The target is a bacterial SCP2 domain-containing protein: MTAATRAPSAQAWADAFAEASNTDPEIQAHGKYFTCSYLLDATERSYVVEVQSGRVTNVAVDPGPLDVAYDFAIRASAETWRGFGEPVPAPMFHGIWAATFQRDMRLEGKVLVLMQNLRCITRQIELLRVVGAPV

The starting nanobody, numbered sequentially rather than by an antibody scheme: QVQLQESGGGVVGPGGSLRLACAFSGRTSSIFLAAWFRQTPGEERDFVAAILWEDGFASYGDFVEGRFTITRDNAKNTVNLQMNFLKPEDTADYYCAAKPRLSATGDTDYWGQGTQVTVSS

Every structure and binding outcome here is a computational prediction, not a measurement.

## Variant 1: positions 33, 34 and 50

The binder takes asparagine in place of Leu33 and lysine in place of Ala34 in CDR1, with phenylalanine in place of Ala50 in CDR2. This is predicted to destabilize the complex greatly. Phe50 reaches the target's Trp97, Phe101 and Met115, but position 33 loses Trp97, Lys34 finds no steady partner, and binder Phe32 leaves target Val111. Polar side chains may suit this hydrophobic surface poorly, or the new ring may crowd it. The starting design remains the template for further edits.

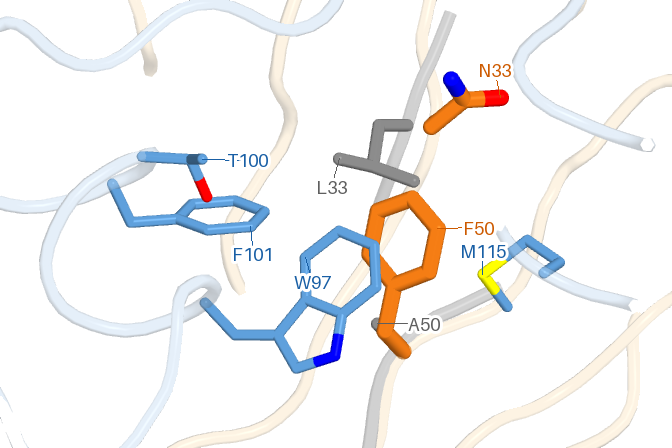
Phenylalanine in place of Ala50 and asparagine in place of Leu33, old side chains gray and new orange, with target Trp97, Phe101 and Met115 in blue. Each close-up shows one of several predicted models, with close polar atoms joined by dashes; only those that persist from model to model count as bonds in the text.

## Variant 2: positions 50, 57 and 107

Valine in place of Ala50 and arginine in place of Phe57, both in CDR2, come with tyrosine in place of Asp107 in CDR3. The variant is superior by the score and becomes the template. Val50 keeps target Trp97 and adds Phe101, plausibly filling space that alanine leaves empty. Arg57 retains target Met115 and Gln116 but gives up Leu112, Tyr107 makes no steady contact, and binder Ser59 loses its hydrogen bond to Trp97. No single edit can be credited.

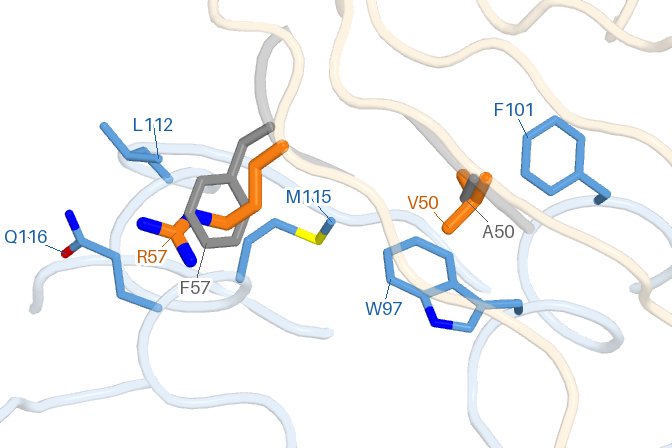
Arginine in place of Phe57 and valine in place of Ala50, with target Trp97, Phe101, Met115 and Gln116.

## Variant 3: position 50

Leucine in place of Val50 is computed to be strongly unfavorable. Although longer, leucine holds only target Trp97 and loses Phe101. Binder Arg57 and Trp111 also part from target Gln116 and Gln102, respectively, suggesting that a poor fit here shifts the wider interface. Val50 stays.

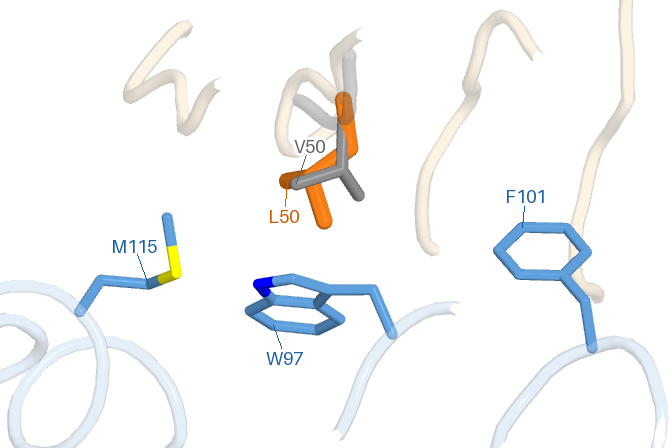
Leucine in place of Val50, with target Trp97, Phe101 and Met115.

## Variant 4: positions 57, 58 and 97

This variant has leucine in place of both Arg57 and Ala58 in CDR2, and phenylalanine in place of Ala97 in CDR3. The predicted effect is strongly negative, and the template stands. The binder cannot be placed reliably, so its new contacts are unknown. In the template, binder Ala97 lies against target Phe101, where another ring may not fit, but the leucines could also be responsible.

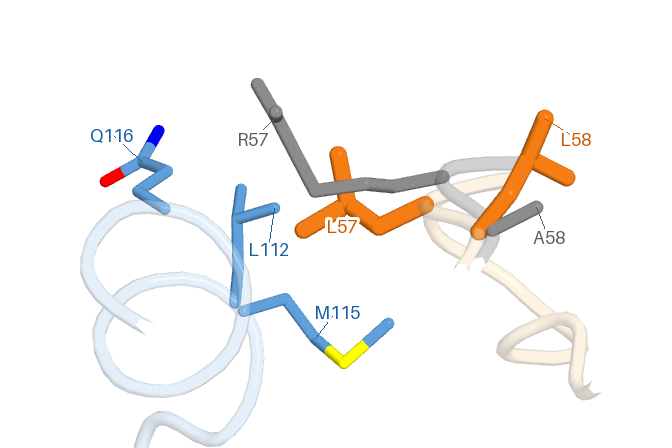
Leucine in place of Arg57 and Ala58, laid onto the template's pose, with target Leu112, Met115 and Gln116.

## Variant 5: position 50

With isoleucine in place of Val50, the design is inferior by the score. Both residues contact target Trp97 and Phe101, and binder Glu44 even gains target Met92, so the contacts do not explain the loss. The site may have little room beyond valine, with isoleucine's valine-like branching tolerated better than leucine's shape. The template keeps valine.

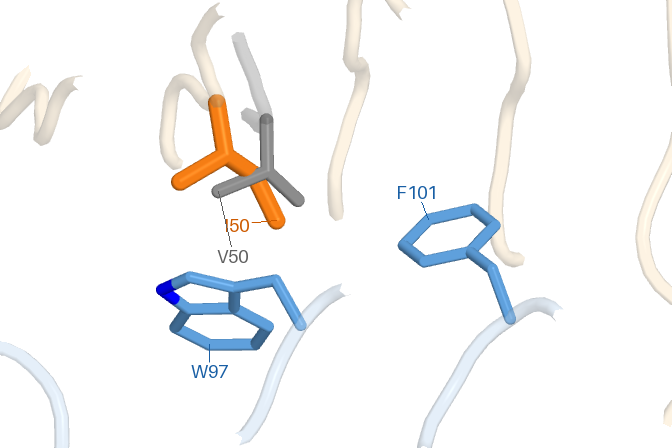
Isoleucine in place of Val50, with target Trp97 and Phe101.

## Variant 6: positions 58, 99 and 109

Glutamine in place of Ala58 joins two CDR3 edits, arginine in place of Lys99 and glutamate in place of Asp109. The set is predicted to destabilize the complex and is dropped. Arg99 preserves the hydrogen bond to target Thr100's backbone and the contact with Phe101, but loses lysine's packing against Thr100. Gln58 and Glu109 only graze the target, like their predecessors. Since the charges are unchanged, side-chain shape may be the problem.

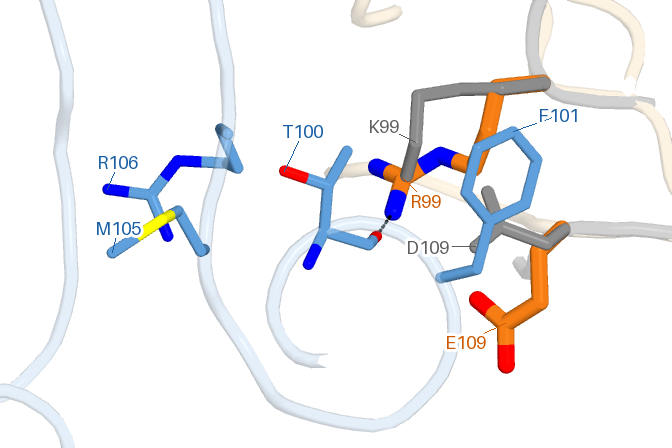
Arginine in place of Lys99 and glutamate in place of Asp109, with target Thr100, Phe101, Met105 and Arg106.

## Variant 7: positions 52, 57 and 98

The edits are tryptophan in place of Leu52 and tyrosine in place of Arg57 in CDR2, plus methionine in place of Ala98 in CDR3. The result is far inferior by the score and is not kept. Trp52 adds target Met115 to Leu112, while Tyr57 trades Met115 and Gln116 for Leu112. Farther away, binder Phe37 loses target Gln102 and binder Val50 loses target Phe101, as if the added bulk tilts the binder.

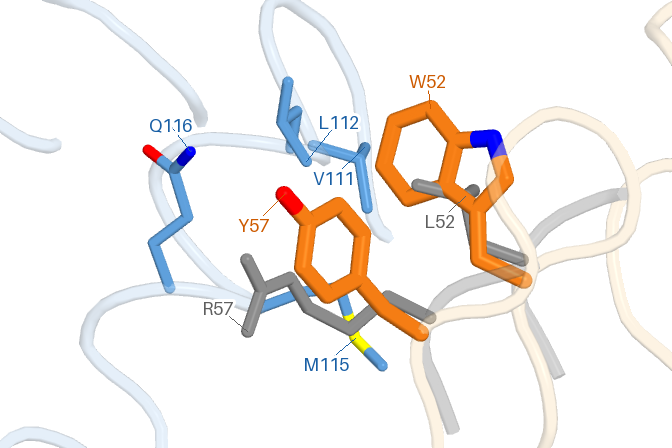
Tyrosine in place of Arg57 and tryptophan in place of Leu52, with target Leu112, Met115 and Gln116.

## Variant 8: position 109

Threonine in place of Asp109 is predicted to stabilize the complex. Aspartate only skims target Thr100 and Phe101, whereas threonine rests against Phe101 and hydrogen-bonds to its backbone. A neutral side chain with both a methyl and a hydroxyl probably suits this aromatic neighbor better than a carboxylate. Binder Tyr107 also gains a hydrogen bond to target Leu107's backbone, and binder Asp55 meets target Leu112. Thr109 enters the template.

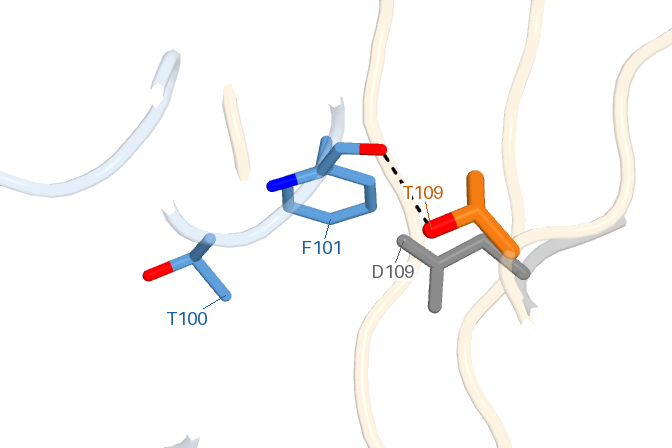
Threonine in place of Asp109, with target Thr100 and Phe101.

## Variant 9: position 32

In CDR1, glutamine in place of Phe32 is computed to be favorable and is carried forward. Either side chain contacts target Val111, so a ring seems unnecessary. Binder Leu52 gains target Met115 and binder Tyr107 gains target Thr100. Meanwhile, binder Leu33 slips from target Phe101, and binder Asp55 and Arg57 from target Leu112. This mixed exchange offers no clear reason for the improvement.

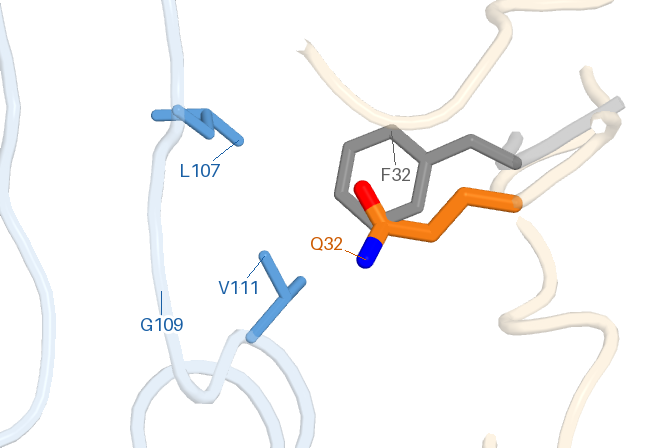
Glutamine in place of Phe32, with target Leu107, Gly109 and Val111.

## Variant 10: position 54

For methionine in place of Glu54 in CDR2, the predicted effect is about neutral. Glutamate merely brushes target Leu112, and methionine makes no lasting contact, although binder Asp55 returns to Leu112. The position appears too peripheral to reward a hydrophobic side chain. The template is unchanged.

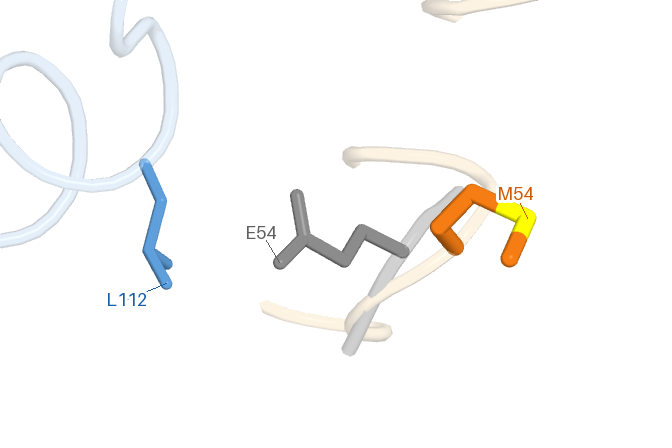
Methionine in place of Glu54, with target Leu112.

## Variant 11: positions 32, 33 and 58

Glutamate in place of Gln32, phenylalanine in place of Leu33 and aspartate in place of Ala58 leave the design roughly level by the score. Phe33 keeps target Trp97 and extends to Leu107, Val111 and Met115. Glu32 still meets Val111, and Asp58 remains at the fringe of Met115. The new negative charges may offset the broader packing, or that packing may add little. None of the edits is kept.

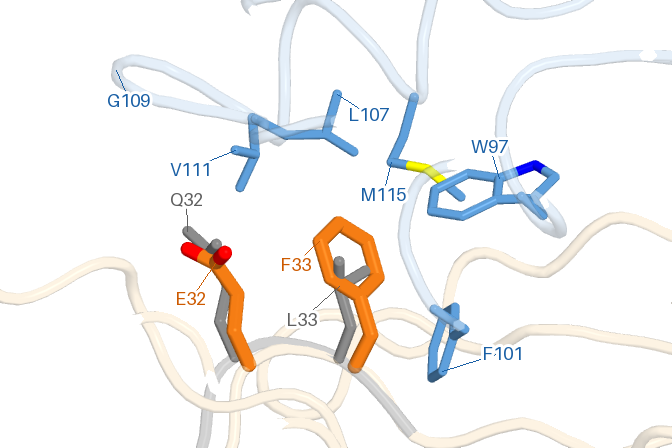
Phenylalanine in place of Leu33 and glutamate in place of Gln32, with target Trp97, Leu107, Val111 and Met115.

## Variant 12: positions 33, 54 and 57

Tryptophan in place of Leu33 is combined with valine in place of Glu54 and asparagine in place of Arg57. The predicted effect is negative, so the template holds. Trp33 spreads from target Trp97 to Phe101, Leu107, Val111 and Met115, while Val54 stays marginal and the shorter Asn57 keeps Met115 but loses target Gln116. Crowding by tryptophan or the loss of arginine's reach could each account for the result.

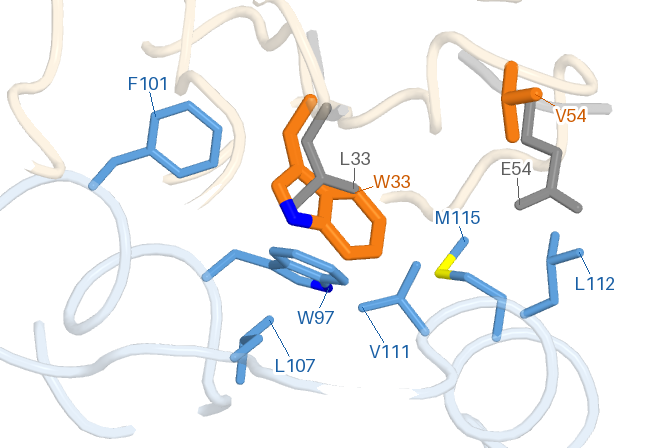
Tryptophan in place of Leu33 and valine in place of Glu54, with target Trp97, Phe101, Leu112 and Met115.

## Variant 13: positions 33, 35 and 59

CDR1 receives methionine in place of Leu33 and tryptophan in place of Ala35, and CDR2 phenylalanine in place of Ser59. The combination is computed to be highly unfavorable and is discarded. No dependable binding arrangement emerges from which to read contacts. The template's small Ala35 sits directly against target Phe101, making a tryptophan clash plausible, though that edit is not isolated.

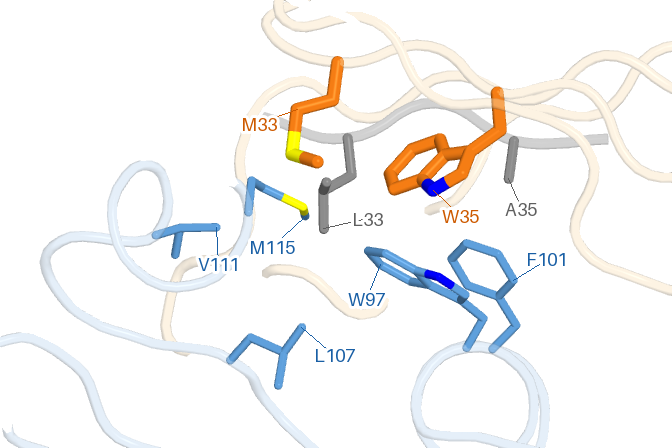
Methionine in place of Leu33 and tryptophan in place of Ala35, with target Trp97, Phe101 and Met115.

## Variant 14: position 54

On its own, valine in place of Glu54 is predicted to leave the complex about as stable as before. Only a faint contact with target Leu112 disappears, and Glu54 stays. This suggests that the decline in variant 12 comes from position 33, position 57 or the combination.

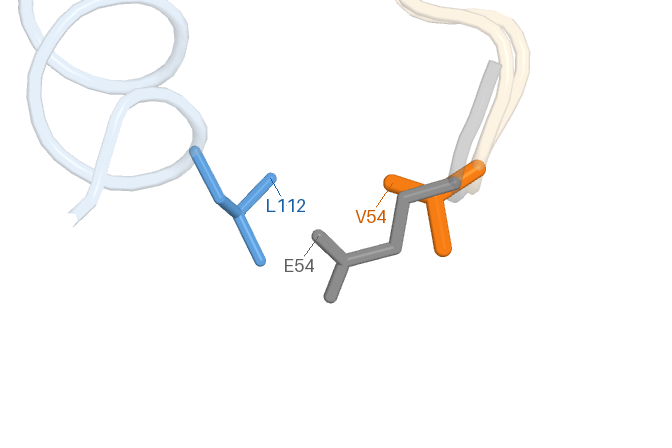
Valine in place of Glu54, with target Leu112.

## Variant 15: position 102

Valine in place of Leu102 in CDR3 is computed to make little difference. Leucine lies along the target's strand residues Arg106 and Glu108, while the shorter valine reaches only Glu108. Its contact with Arg106 therefore seems to contribute little. The template retains leucine.

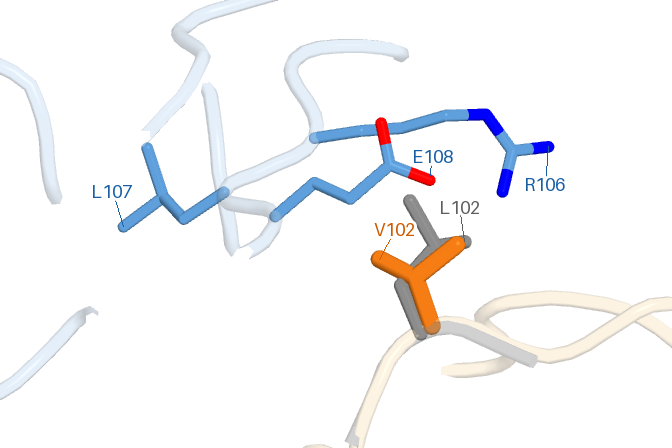
Valine in place of Leu102, with target Arg106, Leu107 and Glu108.

## The final design

The best design is variant 9, far superior to the start by the score and with a confidently predicted interface. Its edited residues are Gln32, Val50, Arg57, Tyr107 and Thr109.

Final sequence: QVQLQESGGGVVGPGGSLRLACAFSGRTSSIQLAAWFRQTPGEERDFVAVILWEDGRASYGDFVEGRFTITRDNAKNTVNLQMNFLKPEDTADYYCAAKPRLSATGYTTYWGQGTQVTVSS

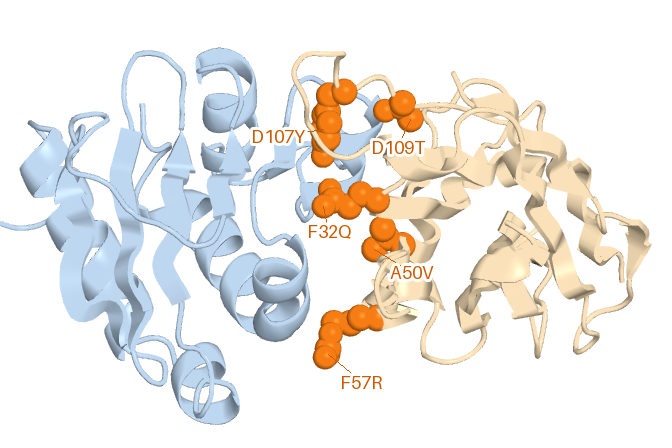
The final complex, with the target pale blue, the binder pale orange and side chains that differ from the start as orange spheres.

## What this target wants

The predictions favor a close fit around the target's helical Trp97 and Phe101. Binder Leu33, Phe47 and Val50 cover Trp97, while binder Ala35, Phe37, Val50, Ala97 and Trp111 surround Phe101. Position 50 favors compact valine over isoleucine and especially leucine. Positions 35 and 97 are probably best kept small, although aromatic residues there appear only alongside other edits.

Around this core, the models favor side chains that hydrogen-bond to the target's backbone: binder Lys99 to Thr100, binder Tyr107 to Leu107 and binder Thr109 to Phe101, the last supported by a single edit. Along target Val111 to Gln116, glutamine is preferred to phenylalanine at binder position 32, with aliphatic Leu52 and long Arg57 completing the cover. Binder positions 54 and 102 tolerate the edits tried.

The predictions argue against adding bulk merely to gain contacts. Larger rings at binder positions 33, 50 and 52 touch more of the target, yet none of the variants carrying them improves predicted binding.